Q: The target is the bacterial cell division protein FtsZ from Arcobacteraceae, possibly a single domain of it: MKSYIEVNDEDYKYILAKGGRIERILLTFSKDDIADVVFKPIMNDLKQAKGVLINFIIPNEHLNIGDLEKFMIKINEIVPIDTVIIFGVYYDDLKVETFKCDMIISGLPEN

The starting binder is a nanobody, numbered sequentially along its chain: DVQLVESGGGLVQPGGSLRLSCAASESSFRWPNLAWYRQGPGEQRELVAVIRSFGIVKYADSVKGRFTISRDNAKNMVYLLMSNLRPEDTAVYYCNRPEENPWGQGTQVTVSS

The two are predicted to dock like this:
């Protein structure tokens, strides 16, 4: 899988070093749909996160960094000021009409 | 990895302005989260502003509307423009990745008549 922005091992170490409970989730969204329904399942976790690592998976032919910016603005509004957010951007050689993000959320309190 | 050096502090009257600078040793967008912290006399270090990917910023409530964080990637610089300064803004100001060690020497800001 070809990357536009690569997340390396040190980035993973940094996010995982936040400790606590760690959740991983795959979200799928359209470039035009950043509605609350996409974030609702993870809203409470994001509000308590110390680290968020996001790998975006996007179609080769339709890179629009502005669509990713909208997603990142929403995350920034939800997370605490001291939350570390790291992201990567990877192309999908199979044409995909939607965007995916593979998200790791760390530093969560115990259930 | 990246060395961060703070500068621009000084003595200023209440209501005044200062611009702090943070110089990075290399041009790298691999630092998507850079922050300004401050530590007042006898206080714990607190985060006051963060700049994230796409230039997205967030501020502590105590400085919102008065401080502006910005980044100039061409010069490997991050800035903190502080306006309408108050005596309680007196502190040593530090630039770092959120909760990353080690810390630099910082730059002293003193707001006093």
């Amino acid at each position: 899988m070809k990357s536009y922005i690569e997340v390396n091992d040190e980035d993973y170490k940094y996010i995982l070093a936040k400790g606590g409970r760690i959740e991983r989730i795959l979200l799928t969204f359209s470039k035009d749909d950043i509605a609350d329904v996409v974030f609702k399942p993870i809203m409470n976790d994001l509000k308590q996160a110390k680290g968020v690592l996001i790998n975006f998976i996007i179609p080769n032919e339709h890179l629009n960094i502005g669509d990713l910016e909208k997603f990142m603005i929403k995350i920034n509004e939800i997370v605490p000021i001291d939350t570390v957010i790291i992201f990567g951007v990877y192309y999908d050689d199979l044409k995909v009409e939607t965007f995916k993000c593979d998200m790791i959320i760390s530093g969560l309190p115990e259930n | 990895d990246v060395q961060l050096v703070e500068s621009g502090g000084g003595l200023v009257q209440p209501g005044g302005s200062l611009r702090l600078s943070c110089a990075a040793s290399e041009s790298s967008f691999r630092w998507p989260n850079l922050a300004w912290y401050r530590q007042g006399p006898g206080e714990q270090r607190e985060l006051v502003a963060v700049i994230r990917s796409f230039g997205i910023v967030k501020y502590a409530d105590s400085v919102k509307g008065r401080f502006t964080i910005s980044r100039d990637n061409a010069k490997n610089m991050v800035y903190l423009l502080m306006s309408n300064l108050r005596p309680e803004d007196t502190a040593v100001y530090y630039c770092n990745r959120p909760e990353e060690n080690p810390w630099g020497q910082g730059t002293q800001v003193t707001v006093s008549s």

Where do the two meet?

A: Everything said here about binding, structures and outcomes alike, is computed rather than measured. The target's site comprises a helical stretch from I65 to I78, a loop from V79 to T83 and a strand from V84 to F87, along with the helical residues Y14 and K18. The nanobody approaches with its CDR loops and part of its framework. Each design is built on the best one so far, the reference, and compared with it.

Q: What does R52E do? In CDR2, R52 hydrogen-bonds to the target's N76 and to the backbone of P80, I81 and T83, and rests against I85.

A: It is strongly disfavored by the calculation, and no reliable pose emerges. Arginine can donate hydrogen bonds to several backbone carbonyls at once. Glutamate is shorter and presents negative charge to those oxygens, which probably explains the loss.

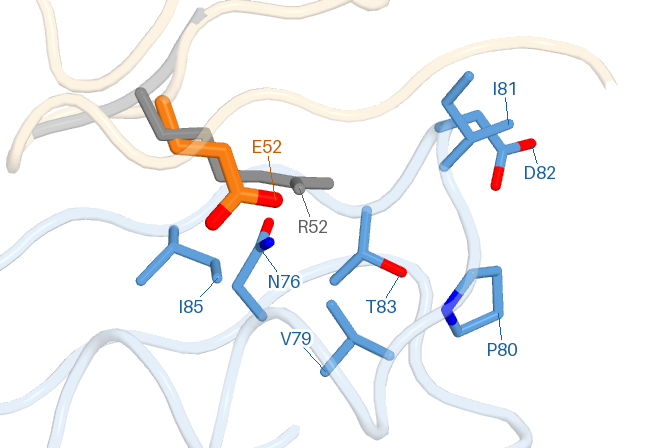
R52E, overlaid on the earlier design's pose near target N76, P80, I81 and T83, with the old side chain gray, the new one orange and target residues blue. Here and below, any dashes link polar atoms that lie close in one sampled model; the discussion ignores those that don't recur across predictions.

Q: And N33T? This CDR1 asparagine lies against target V84 and I85 and hydrogen-bonds to the I85 backbone.

A: Predicted affinity decreases. T33 makes no consistent contact, and the binder's F54 loses touch with target L68. Threonine is probably too short to reach the strand's backbone.

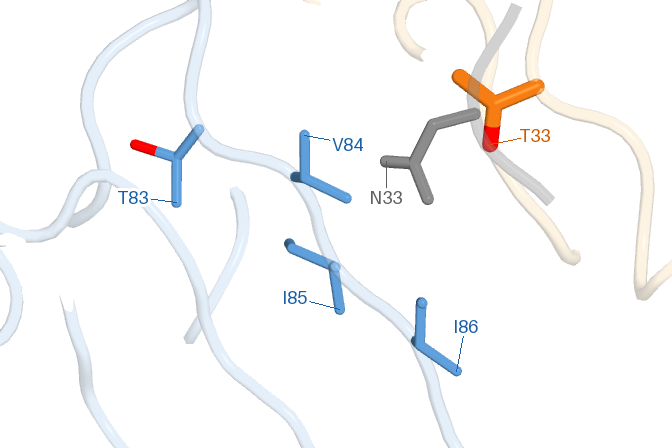
N33T beside target T83, V84 and I85.

Q: How about R30Y+R52N+I56L? R30, in CDR1, forms a salt bridge with target D11 and hydrogen bonds to N8 and the E6 backbone. R52 holds the target's loop, and I56, in CDR2, sits on M72, I73 and N76.

A: The combination is computed to be unfavorable, and its placement is uncertain. Losing R52 is a plausible cause, given R52E, but the changes cannot be judged separately here.

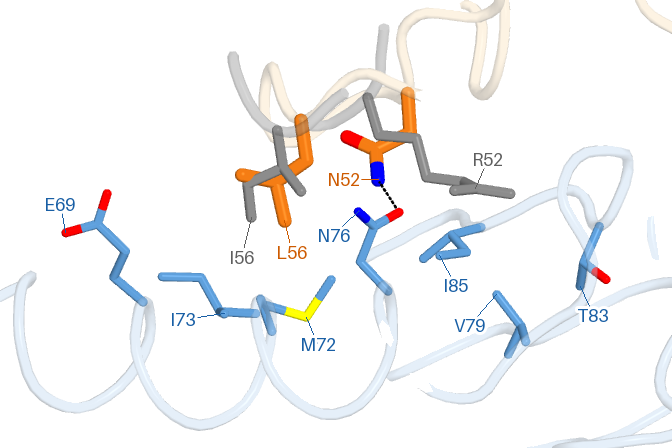
R52N and I56L near target M72, I73, N76 and T83.

Q: R97, in CDR3, only grazes target Y14. What happens with R97K?

A: The change is predicted to be neutral. Lysine keeps the charge and the marginal contact. The backbone of the binder's P98 loses its hydrogen bond to Y14, apparently at little cost.

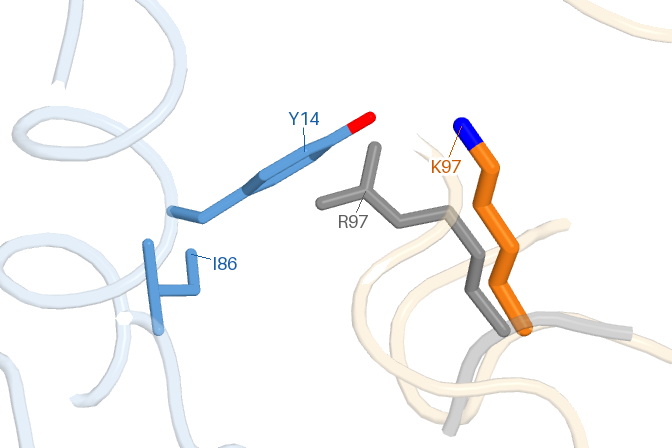
R97K near target Y14 and I86.

Q: What about N33Q, replacing the asparagine that lies along target V84 and I85 and bonds to the I85 backbone?

A: Predicted affinity increases, and this design becomes the reference. Q33 hydrogen-bonds to the backbone of both T83 and I85, though the earlier packing drops away. Glutamine carries the same amide on a longer arm, so it likely reaches the strand edge more comfortably than asparagine or threonine.

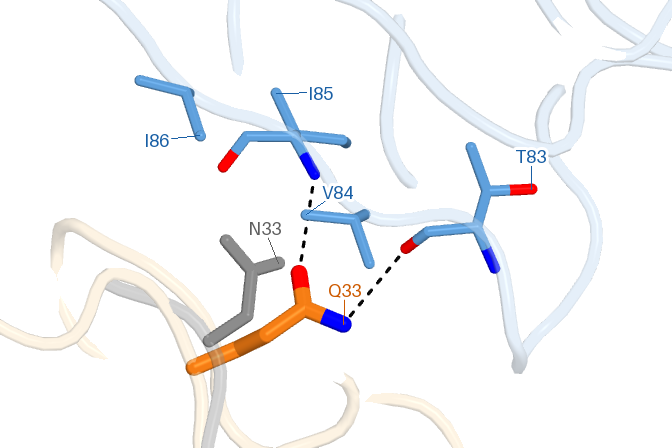
N33Q alongside target T83, V84 and I85.

Q: I56 rests on the target helix at M72, I73 and N76. How does I56V fare?

A: The calculation shows no clear preference, so I56 stays. The smaller valine keeps I73 and N76 but gives up M72, while the binder's K58 gains a hydrogen bond to the backbone of target E77. The two effects may offset each other.

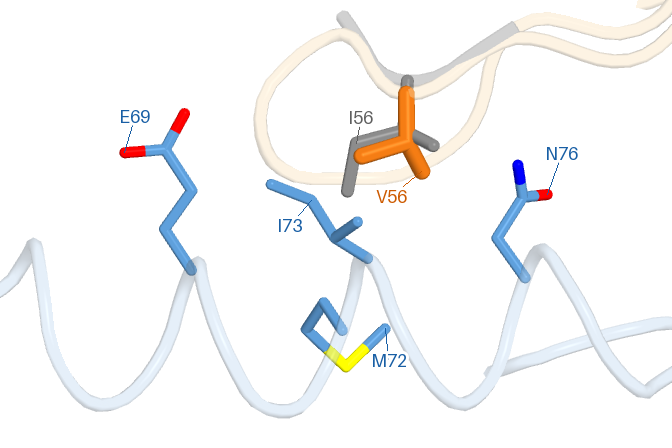
I56V facing target M72, I73 and N76.

Q: And I56L, on that same patch of M72, I73 and N76?

A: It is favored by the calculation and is carried forward with Q33. Leucine touches the same residues, and K58 again bonds to the E77 backbone. That bond also appeared with valine, so it is unlikely to be the whole explanation. Leucine branches farther from the backbone than isoleucine and may fit the helix surface better.

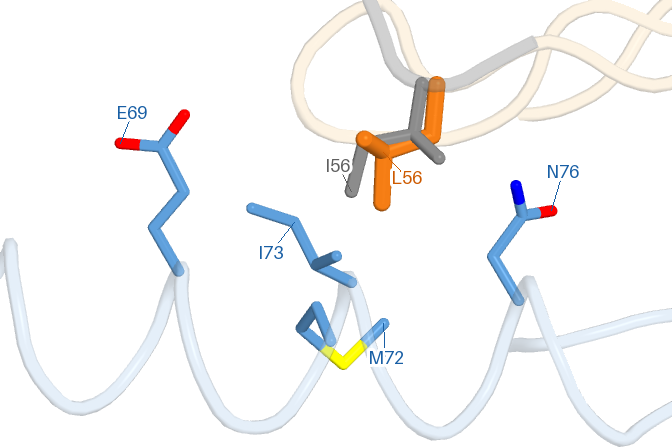
I56L facing target M72, I73 and N76.

Q: What does L56T+V57T+Y59W do to CDR2? L56 covers target M72, I73 and N76, the V57 backbone hydrogen-bonds to N76, and Y59 only brushes I81.

A: Together they are predicted to be deleterious. T56 loses M72, whereas T57 keeps the backbone bond and W59 remains peripheral. A small polar residue on a largely hydrophobic patch is the likeliest problem, though the other changes may contribute.

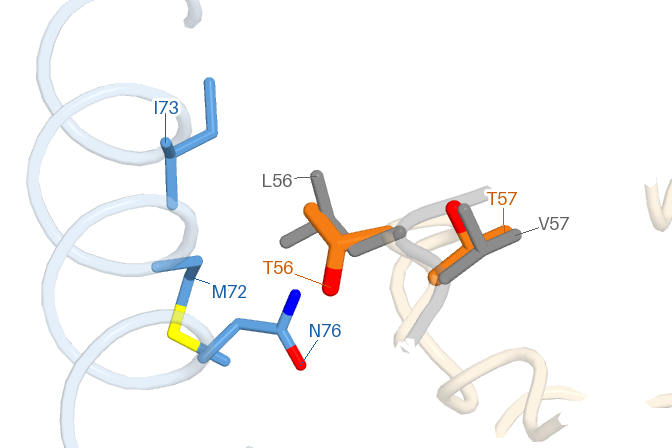
L56T and V57T near target M72, I73 and N76.

Q: What about R52S? In the reference, R52 bonds to target N76 and the backbone of P80 and T83, and leans on I85.

A: Predicted affinity decreases sharply, and the nanobody has no dependable pose. Serine brings no opposing charge, so simply losing arginine's reach and hydrogen-bond donors appears to be very costly.

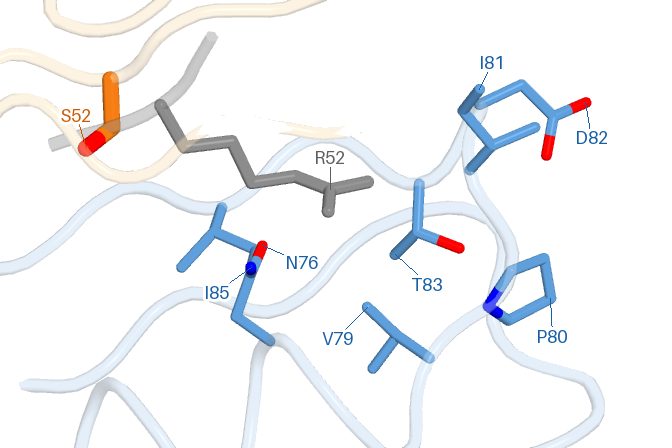
R52S near target N76, P80, T83 and I85.

Q: S53, in CDR2, makes only glancing contact with target F87. Does S53V matter?

A: It is computed to be about neutral and is not kept. Valine does settle against F87, as suits a nonpolar side chain, but the added contact brings no evident gain.

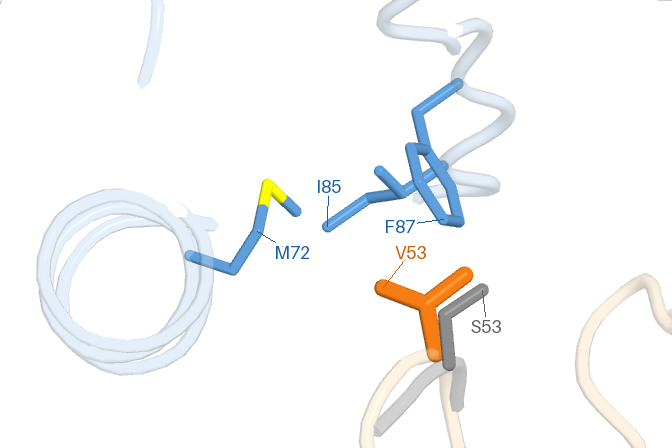
S53V beside target I85 and F87.

Q: How does W31Y+V50A+R52L fare? W31, in CDR1, has no lasting contact, V50 in CDR2 touches target I81, and R52 bonds to N76 and the loop backbone.

A: The calculation strongly disfavors it and yields no trustworthy pose. Leucine cannot make R52's hydrogen bonds, which fits the other losses at this position, but the share of W31Y and V50A is unknown.

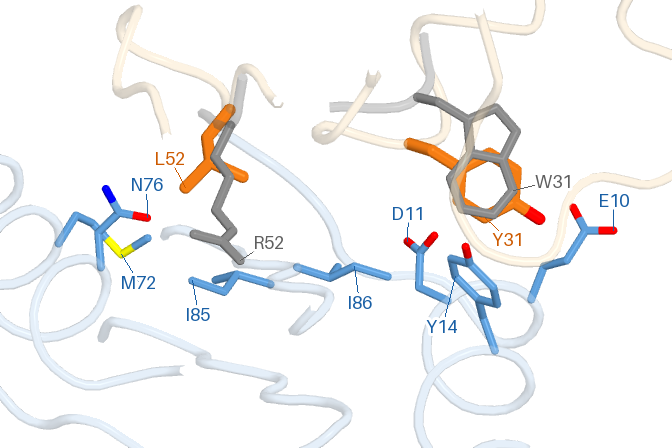
R52L and W31Y with target Y14, N76, I85 and I86.

Q: And R30E? In the current reference, R30 just skims target N8 and D11.

A: Predicted affinity is essentially unchanged, so R30 stays. E30 has no stable contact. The starting design's salt bridge has already faded, which probably explains why reversing the charge is tolerated.

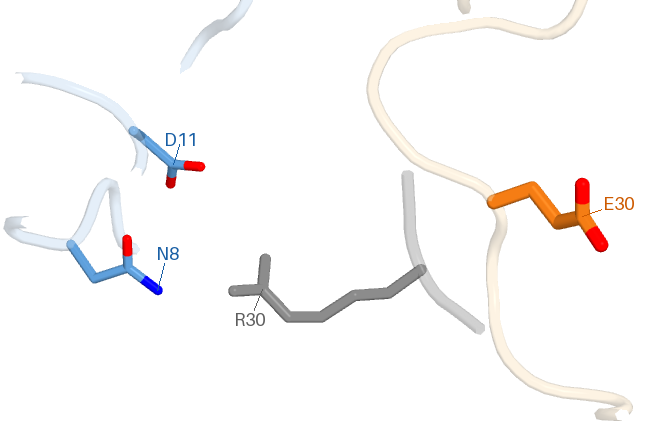
R30E near target N8 and D11.

Q: What does R52K do, given arginine's bonds to target N76 and the P80 and T83 backbone, and its contact with I85?

A: It is computed to be unfavorable. Lysine keeps N76, T83 and I85 but loses the bond to P80. Nearby, the binder's F54 picks up target I5 and L56 picks up F87. Positive charge seems to preserve the pose, but an amine probably cannot span the acceptors that arginine's broad guanidinium group does.

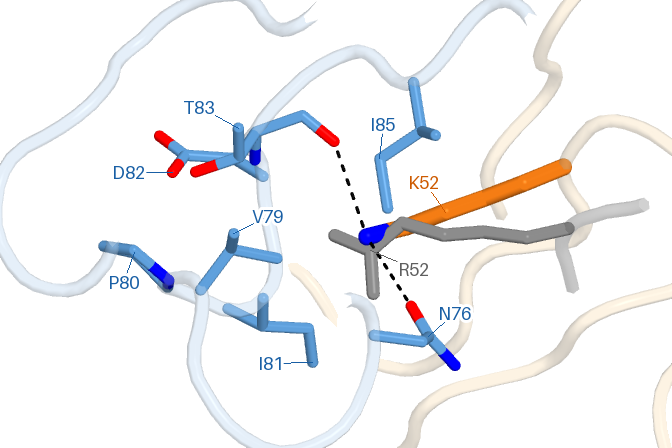
R52K near target N76, P80, T83 and I85.

Q: What about F29L+R30E+P98L? In CDR1, F29 now has no regular contact and R30 skims target N8 and D11. In CDR3, P98 rests on V84 and hydrogen-bonds to Y14 through its backbone.

A: This set is predicted to be beneficial, and all three changes enter the reference. L29 and E30 make no sustained contact, while L98 lies against D82 and V84 and gives up the Y14 bond. The binder's Q33 gains packing on I85 but loses its T83 bond, F54 regains L68, and E99 loses a salt bridge with K18. Since R30E alone is neutral, leucine's added nonpolar contact at 98 is a reasonable explanation, but it is not separated from the CDR1 changes.

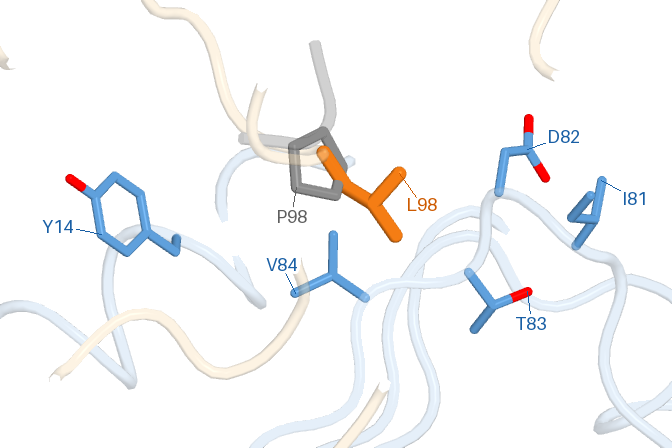
P98L beside target Y14, D82 and V84.

Q: V50 sits against I81 in the target's loop. What happens with V50F?

A: Predicted affinity decreases steeply, with no convincing pose. The space beside I81 is probably too tight for an aromatic ring, which could push the loop away from the rest of CDR2.

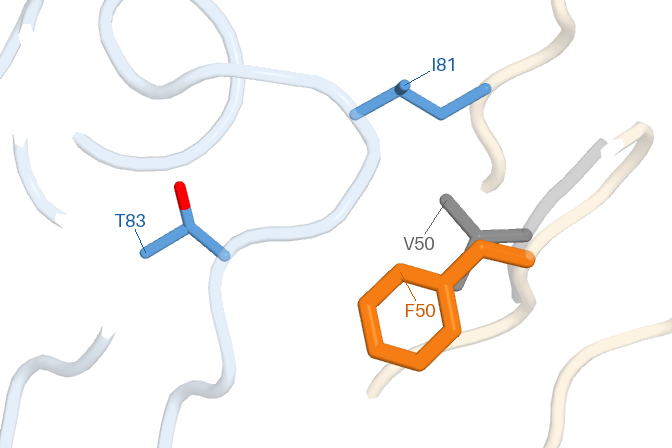
V50F near target I81 and T83.

Q: And L56V, where leucine covers target M72, I73 and N76?

A: The calculation disfavors it. Valine retains I73 and N76 but misses M72. This agrees with valine roughly matching isoleucine and leucine surpassing it. Because isoleucine also touches M72, leucine's shape probably matters as well as its reach.

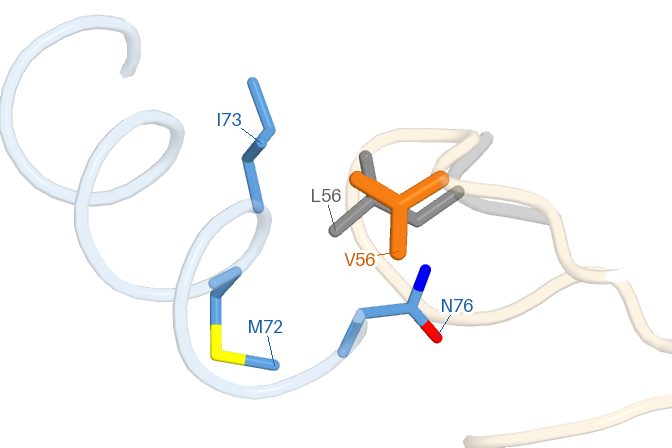
L56V facing target M72, I73 and N76.

Q: K58, in CDR2, hydrogen-bonds to the backbone of target N76, E77 and V79 and lies against I81. What does K58V do?

A: It is predicted to be highly deleterious. Valine keeps only I81, and the binder's V57 loses its backbone bond to N76. A new bond from the binder's E100 to target Y14 does not compensate. Lysine likely caps the end of the helix, where exposed carbonyls welcome a positively charged donor, and valine cannot do that.

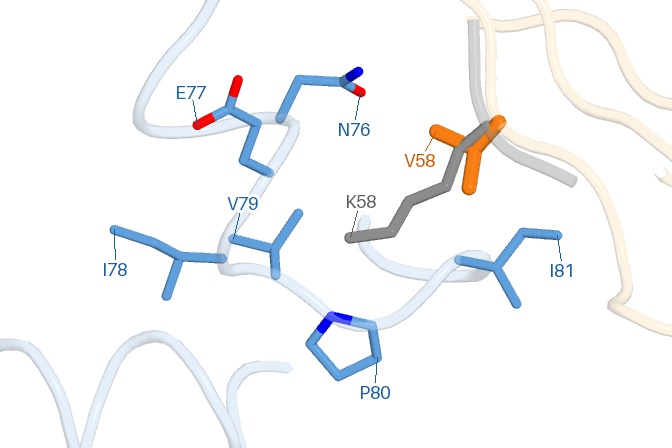
K58V near target N76, E77, V79 and I81.

Q: How about S53N+F54Y+L98S? S53 now touches target F87, F54 in CDR2 nestles among I65, L68, E69, M72 and F87, and L98 lies on D82 and V84.

A: The result is computed to be very unfavorable. N53 only brushes I85, Y54 leaves the helix for I5 while keeping F87, and S98 touches Y14 instead of its former partners. The binder also loses the contacts of Q33's side chain packing with I85, V50 with I81 and R52 with the P80 backbone. Tyrosine's hydroxyl may suit the hydrophobic pocket poorly, but all three changes add polarity, and none can be singled out.

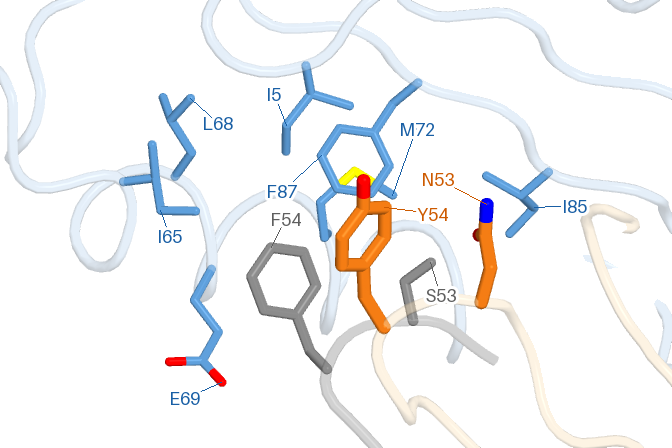
F54Y and S53N with target I5, I65, L68, M72 and F87.

Q: Which design is best overall?

A: The one carrying F29L+R30E+N33Q+I56L+P98L, which the calculation favors over the start by a wide margin and models with a confident interface: DVQLVESGGGLVQPGGSLRLSCAASESSLEWPQLAWYRQGPGEQRELVAVIRSFGLVKYADSVKGRFTISRDNAKNMVYLLMSNLRPEDTAVYYCNRLEENPWGQGTQVTVSS

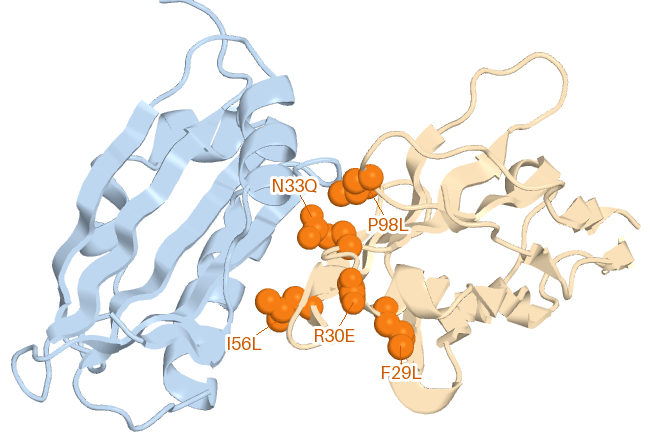
The final complex, with the target pale blue, the binder pale orange and the side chains that differ from the start as orange spheres.

Q: What does this target want from a binder?

A: The predictions favor hydrogen-bond donors that reach its exposed backbone, flanked by well-fitted nonpolar side chains. CDR2 carries most of the interface. Arginine at 52 holds target N76 and the loop from P80 to T83, lysine at 58 meets the end of the helix, and the backbone at 57 bonds to N76. In CDR1, glutamine is the preferred residue tried at 33, where it reaches the I85 backbone.

For packing, the predictions favor leucine at 56 on target M72 and I73, and a compact valine at 50 beside I81. Phenylalanine at 54, between the helix and F87, and leucine at 98, on D82 and V84, belong to the best design, though neither is tested alone. Binder positions 30, 53 and 97 tolerate the single changes tried.

The predictions argue against replacing R52, even with lysine, removing the donor at 58, adding bulk at 50, or putting short side chains at 33 and 56.